# Designing a minibinder for a PqqD family protein

The target is a PqqD family protein from Erythrobacteraceae.

Target sequence: MAMIRKAASDIIETDVDDETIIVSLESGEMFSLSGTARAIWEKLEAGMDESDLVDALTDEFEVEEEVLRADLAKFLADSREAGLIES

Starting binder: RIIGFEVRLSPGGKEFDEDERAEVLLEIYERSEDREEFMELLRRADSEKFRRVFDRFVRKLEELR

Every structure here is a prediction, and every verdict on binding comes from scoring those predicted interfaces, not from measurement.

## 1. F5R, M39I and S47N

We begin by making F5R, M39I and S47N in the binder, and predicted binding is unchanged. The starting design remains the incumbent, our best so far. Loop residue F5 lies against target T36, I40, L68, D71 and L72, whereas arginine finds no lasting partner. N47 hydrogen-bonds to the backbone of target L25 instead of E26, and position 39 stays off the interface. The binder also repositions, so gains and losses may be cancelling.

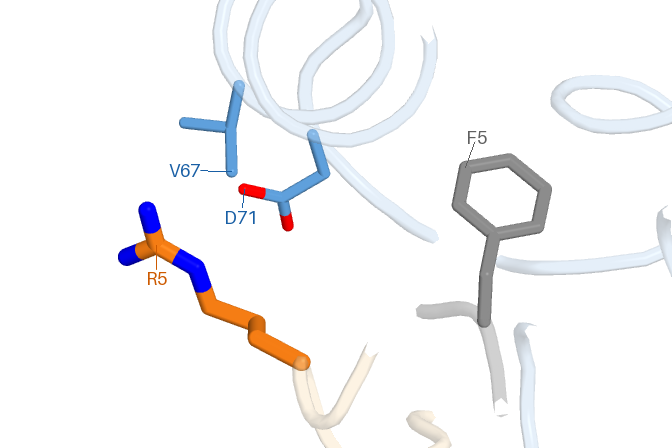
F5R near target V67 and D71, with the old binder overlaid on the new pose: old side chain gray, new one orange, target residues blue. Throughout, dashed lines are the polar contacts of just the one model drawn; some don't hold up in repeat predictions, and the text doesn't count them.

## 2. S47A

With S47A alone, the design ranks about the same, and we keep the incumbent. Alanine lacks the hydroxyl of this loop serine, and the hydrogen bond to the backbone of target E26 disappears as the binder resettles. That bond seems dispensable here.

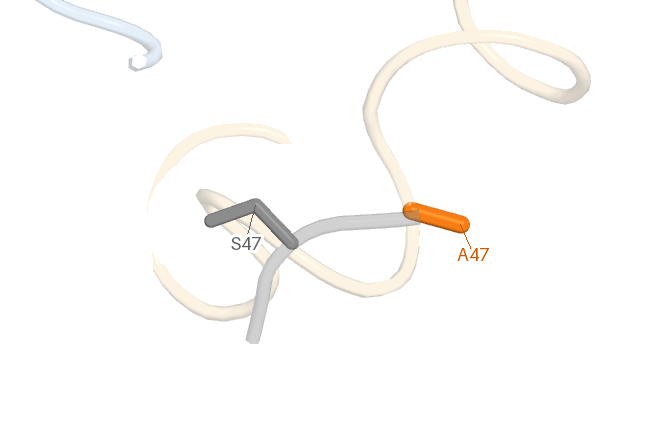
S47A with the old binder overlaid on the new pose, and no target residue close enough to draw.

## 3. L25I and K49S

L25I and K49S together leave predicted binding unchanged, so neither is kept. In the binder's first helix, leucine reaches target V23 and M30, but isoleucine, which branches nearer the backbone, does not. In the third helix, S49 gains a hydrogen bond to the backbone of target S27, perhaps offsetting that loss.

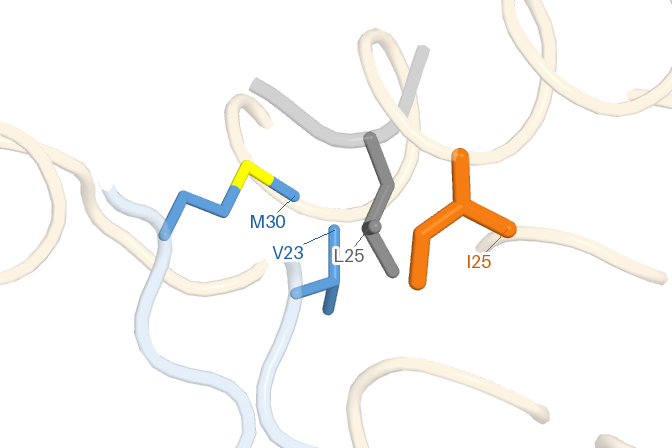
L25I beside target V23 and M30.

## 4. R31Q

Next comes R31Q, which ties with the incumbent and is dropped. In the first helix, arginine rests against target V16, while the shorter glutamine only grazes target D15. Apparently the positive charge contributes little.

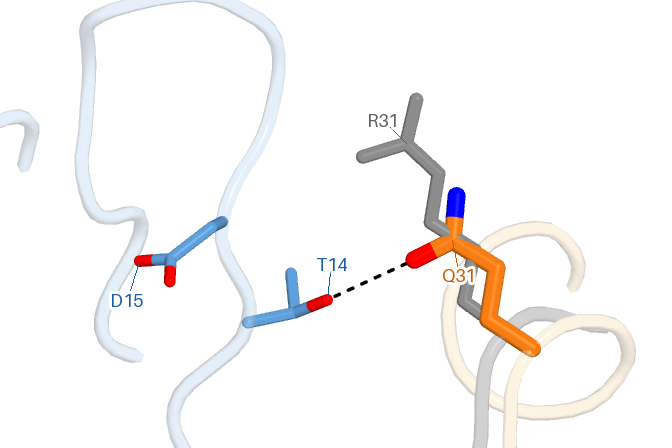
R31Q near target T14 and D15, with the old binder overlaid on the new pose.

## 5. R1S, I28M and L41R

Now we combine R1S, I28M and L41R, and the modelled interaction gets stronger. All three enter the incumbent. S1 trades contact with target E62 for a hydrogen bond to D71. In the first helix, I28 touches target T14 and I21, while the longer, flexible methionine spreads across I12, E13, T14 and V23. In the second helix, R41 keeps leucine's contact with target I12, reaches L25, and hydrogen-bonds to the backbone of A8 and I11. The binder moves as well, and we cannot credit any single change.

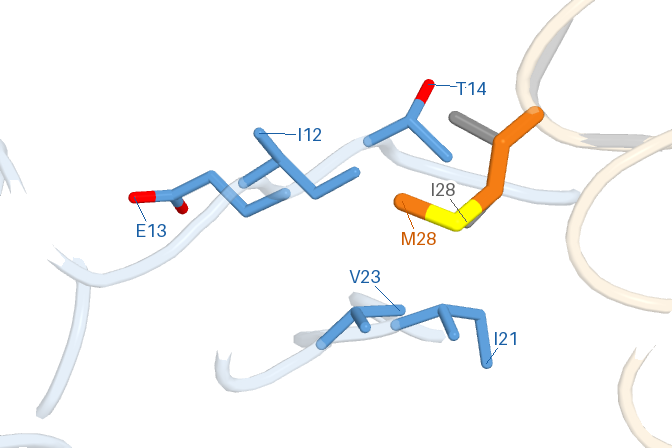
I28M among target I12, E13, T14, I21 and V23, with the old binder overlaid on the new pose.

## 6. V24I

V24I ranks neither higher nor lower, so valine stays. Both side chains reach from the first helix to target M30, and the extra carbon finds no new partner.

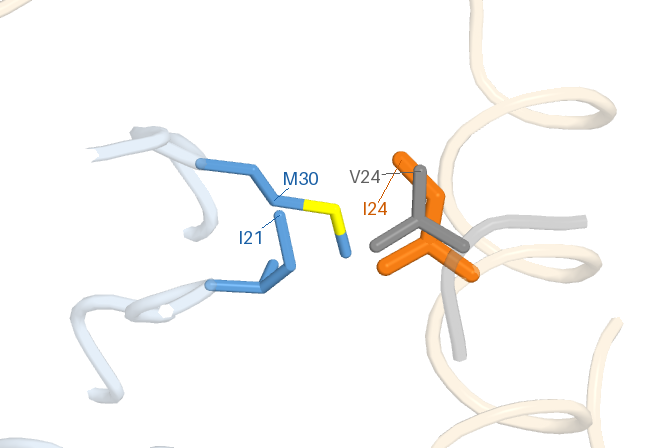
V24I beside target I21 and M30.

## 7. G13K

We try G13K, and predicted binding is unchanged. Neither glycine nor lysine engages the target from this loop position. Contacts rearrange around the binder's N-terminus to no net effect, and the incumbent stands.

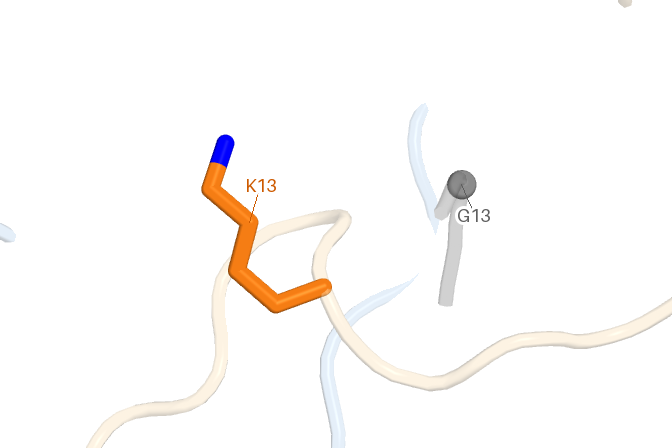
G13K with the old binder overlaid on the new pose, and no target residue close enough to draw.

## 8. V7I, R8T and F50S

The combination of V7I, R8T and F50S is inferior by the score, and we discard it. The binder's strand looks better engaged: I7 reaches target F31, L33, F75 and D78 where valine had no stable contact, and T8 pairs its backbone with target S32. But in the third helix, F50 covers target G28, which serine merely brushes. Losing that hydrophobic bulk may outweigh the gains, though the changes are not separated.

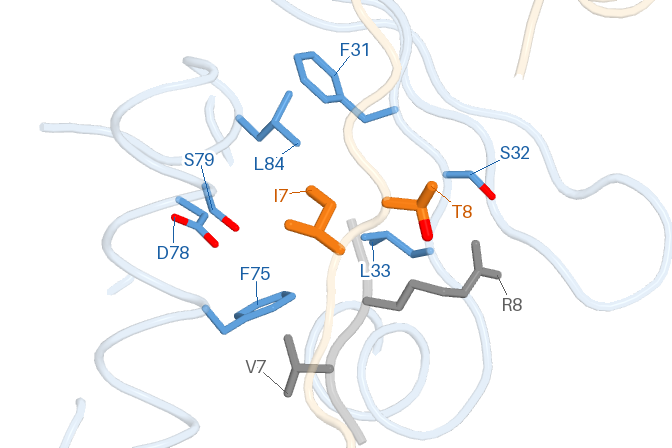
V7I and R8T near target F31, S32, L33, F75, D78, S79 and L84, with the old binder overlaid on the new pose.

## 9. S47N

S47N returns on its own, and predicted binding is improved, giving us a new incumbent. Serine by now only skims target E26 and S27. Asparagine's amide reaches farther and hydrogen-bonds to the backbone of E26, a plausible source of the gain. In trial 1, the same change had different companions and a different pose.

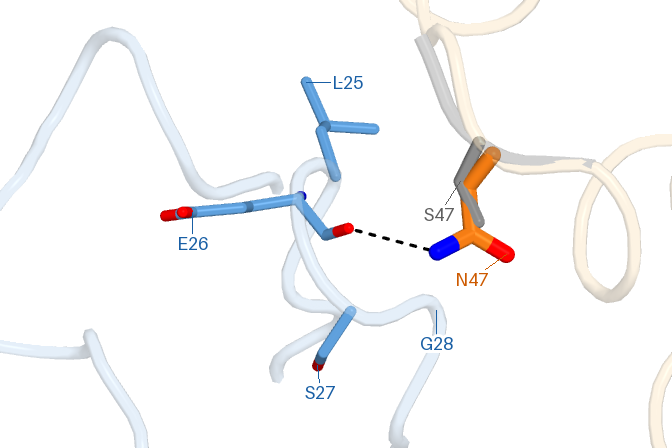
S47N beside target L25, E26, S27 and G28.

## 10. V24S

With V24S, the modelled interaction gets weaker, so we retain valine. The small, polar serine nearly loses touch with target M30, and new contacts along the binder's strand do not compensate. Since isoleucine is tolerated, this position probably needs a nonpolar side chain against the methionine.

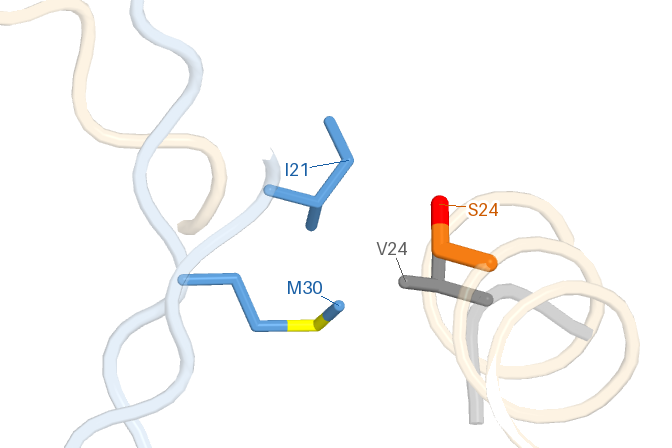
V24S beside target I21 and M30.

## 11. I2L

I2L ranks level with the incumbent and is set aside. Near the binder's N-terminus, isoleucine lies against target V63, V67 and D71, while leucine only brushes D71. Evidently this packing counts for little.

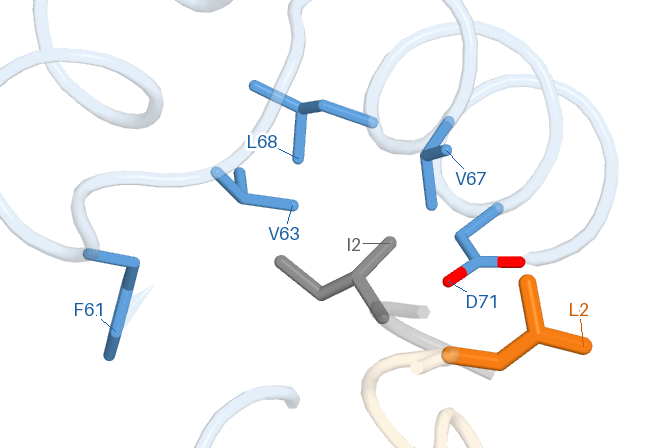
I2L near target F61, V63, V67, L68 and D71.

## 12. I2M and R31I

Pairing I2M with R31I leaves predicted binding unchanged, and the incumbent holds. Methionine, like leucine, keeps just a glancing contact with target D71. I31 retains arginine's contact with target T14 but loses V16. Binder R21 gains a salt bridge with target E29, which may help balance things.

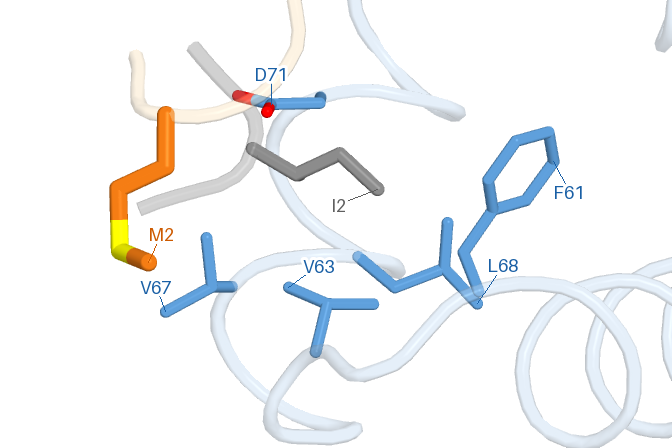
I2M near target F61, V63, V67, L68 and D71.

## 13. R31H

Now R31H, which ranks higher and becomes the incumbent. Histidine gives up target T14 but keeps V16, and binder R21 gains a hydrogen bond to the backbone of target G28. A compact ring may suit V16, which neither glutamine nor isoleucine holds, but the contacts do not fully explain the gain.

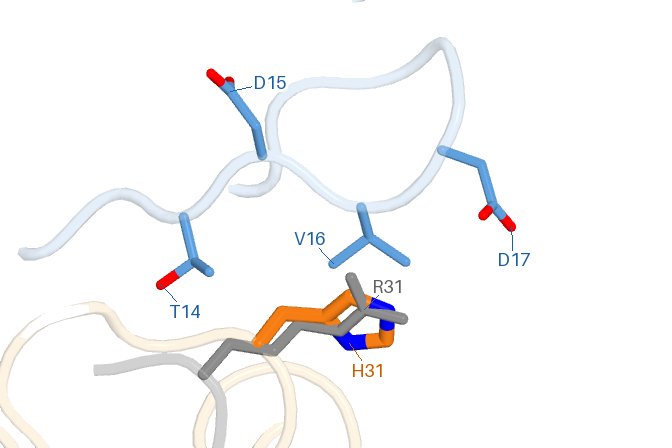
R31H beside target T14, D15, V16 and D17.

## 14. E6R and R21M

With E6R and R21M, predicted binding is sharply reduced, and both are rejected. From the first helix, R21 forms a salt bridge with target E29, hydrogen-bonds to the backbone of G28 and touches M30. Methionine can preserve only the M30 contact, and other packing along that helix falls away. In the loop, E6 grazes target S34 and A37, while arginine settles on nothing. The lost polar contacts of R21 are a likely cause, but E6R may share responsibility.

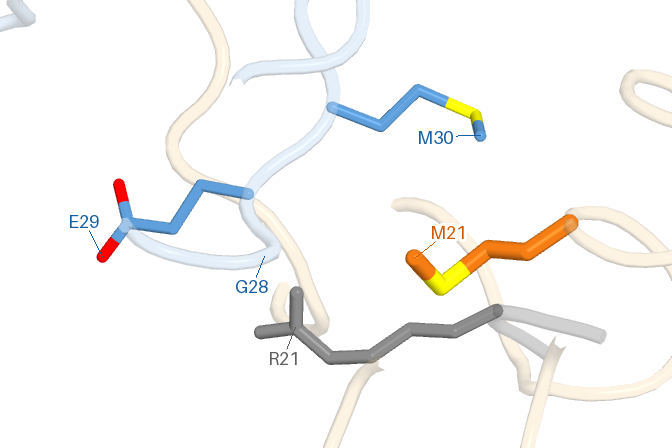
R21M beside target G28, E29 and M30.

## 15. I3K and R41L

Next we make I3K and R41L, and the design ranks far worse, leaving the incumbent in place. Loop residue I3 touches target T36, whereas the charged lysine finds no stable partner. L41 still meets target I12 but cannot supply arginine's hydrogen bonds to the backbone of A8, S9 and I11. Binder H31 and A45 also lose their contacts. Either change could be responsible.

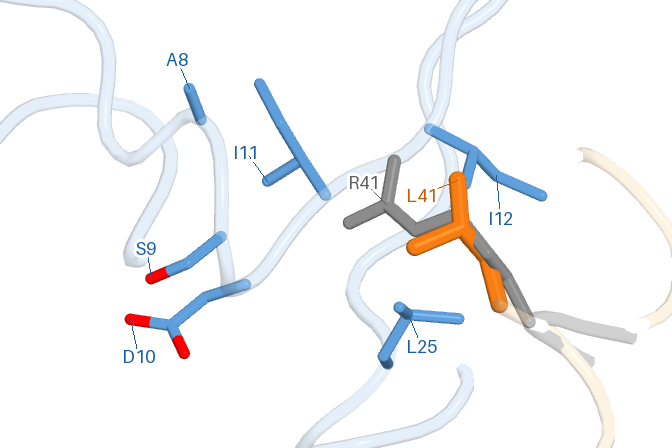
R41L near target A8, S9, D10, I11, I12 and L25.

## 16. F5R and F50L

F5R with F50L is superior by the score, and both are carried forward. L50 keeps phenylalanine's contacts with target V23 and G28 and adds L25, suggesting that a branched aliphatic side chain fits this patch well. R5 gives up the ring's contacts with target T36, I40, D71 and F75, but neighbouring binder E6 now hydrogen-bonds to target S34 and lies against G35. Removing the ring may let the loop settle differently, though neither change is tested alone.

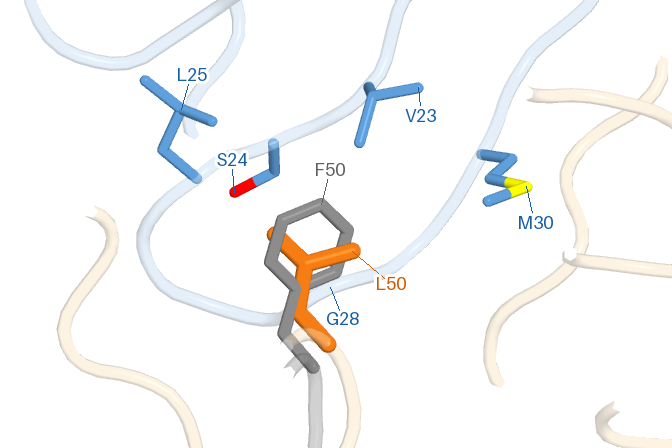
F50L among target V23, S24, L25, G28 and M30.

## 17. I2P and R41E

After I2P and R41E, predicted binding is unchanged, and we keep the incumbent. Proline still touches target V63 but, having no backbone NH, loses the hydrogen bond to D71. E41 keeps target I12 while losing arginine's bonds to the target backbone. So those bonds appear dispensable here, which points to I3K, or to leucine's nonpolar character, as the trouble in trial 15.

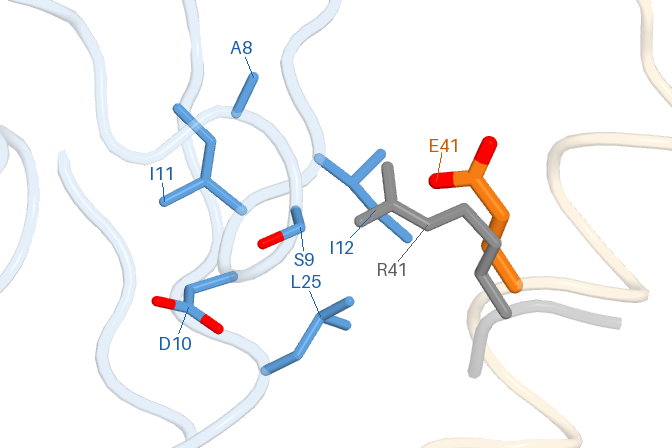
R41E near target A8, S9, D10, I11, I12 and L25.

## 18. I2T and L50Y

With I2T and L50Y, the design ranks lower, and neither is adopted. Threonine loses target V63 and the hydrogen bond to D71. Tyrosine keeps target G28 but loses V23 and L25, and binder N47 loses its bond to the backbone of target S27. Because position 2 tolerates several replacements, the bulkier, more polar tyrosine is the likelier cause.

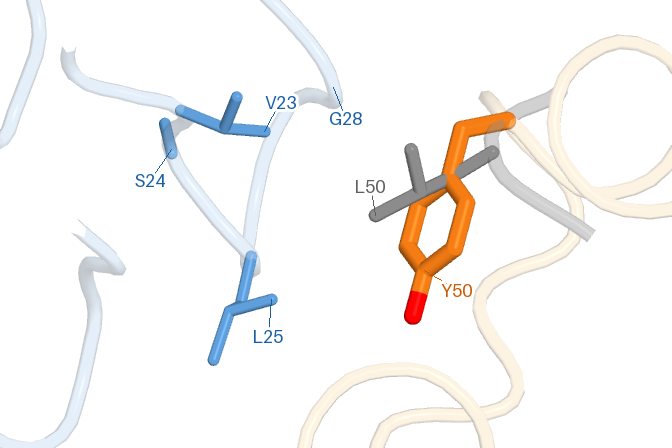
L50Y beside target V23, S24, L25 and G28.

## What this target wants

The best design comes from trial 16 and ranks far higher than the start, with a confidently predicted interface. It carries R1S, F5R, I28M, R31H, L41R, S47N and F50L.

Final binder: SIIGREVRLSPGGKEFDEDERAEVLLEMYEHSEDREEFMERLRRADNEKLRRVFDRFVRKLEELR

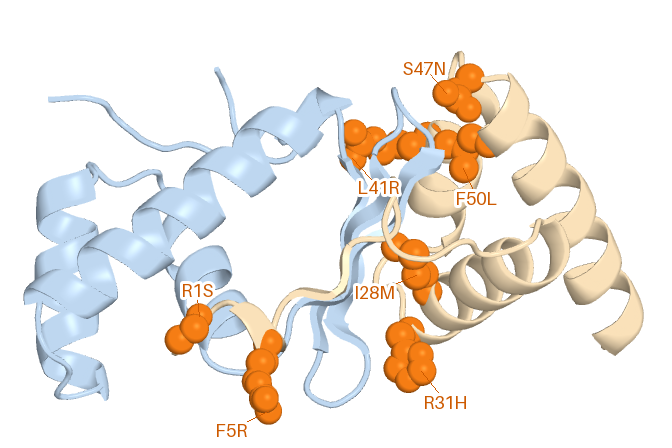
The final complex, with the target pale blue, the binder pale orange and side chains that differ from the start as orange spheres.

The predictions favor nonpolar cover for the target's strands. Binder V24 and L25 meet target M30, M28 spans target I12 to T14 along with I21 and V23, and F38 and L42 join on target I12. Leucine at binder position 50 suits target V23, L25 and G28. Alongside, binder E6, R8 and S10 pair their backbones with target S34, S32 and M30, while binder I3 and V7 rest against target F75 and its surroundings.

Around that core, the predictions favor asparagine at binder position 47 for the target's E26 and S27 backbone, and histidine at 31 against target V16, the two gains made by single changes. Position 41 accepts a long polar side chain of either charge, position 2 is forgiving, and position 5 needs no aromatic ring.

They disfavor serine at binder position 24 and, less certainly, serine or tyrosine at 50. The largest predicted losses come from E6R with R21M and from I3K with R41L, so the cautious choice is to keep E6, R21, a hydrophobic residue at 3 and a polar one at 41.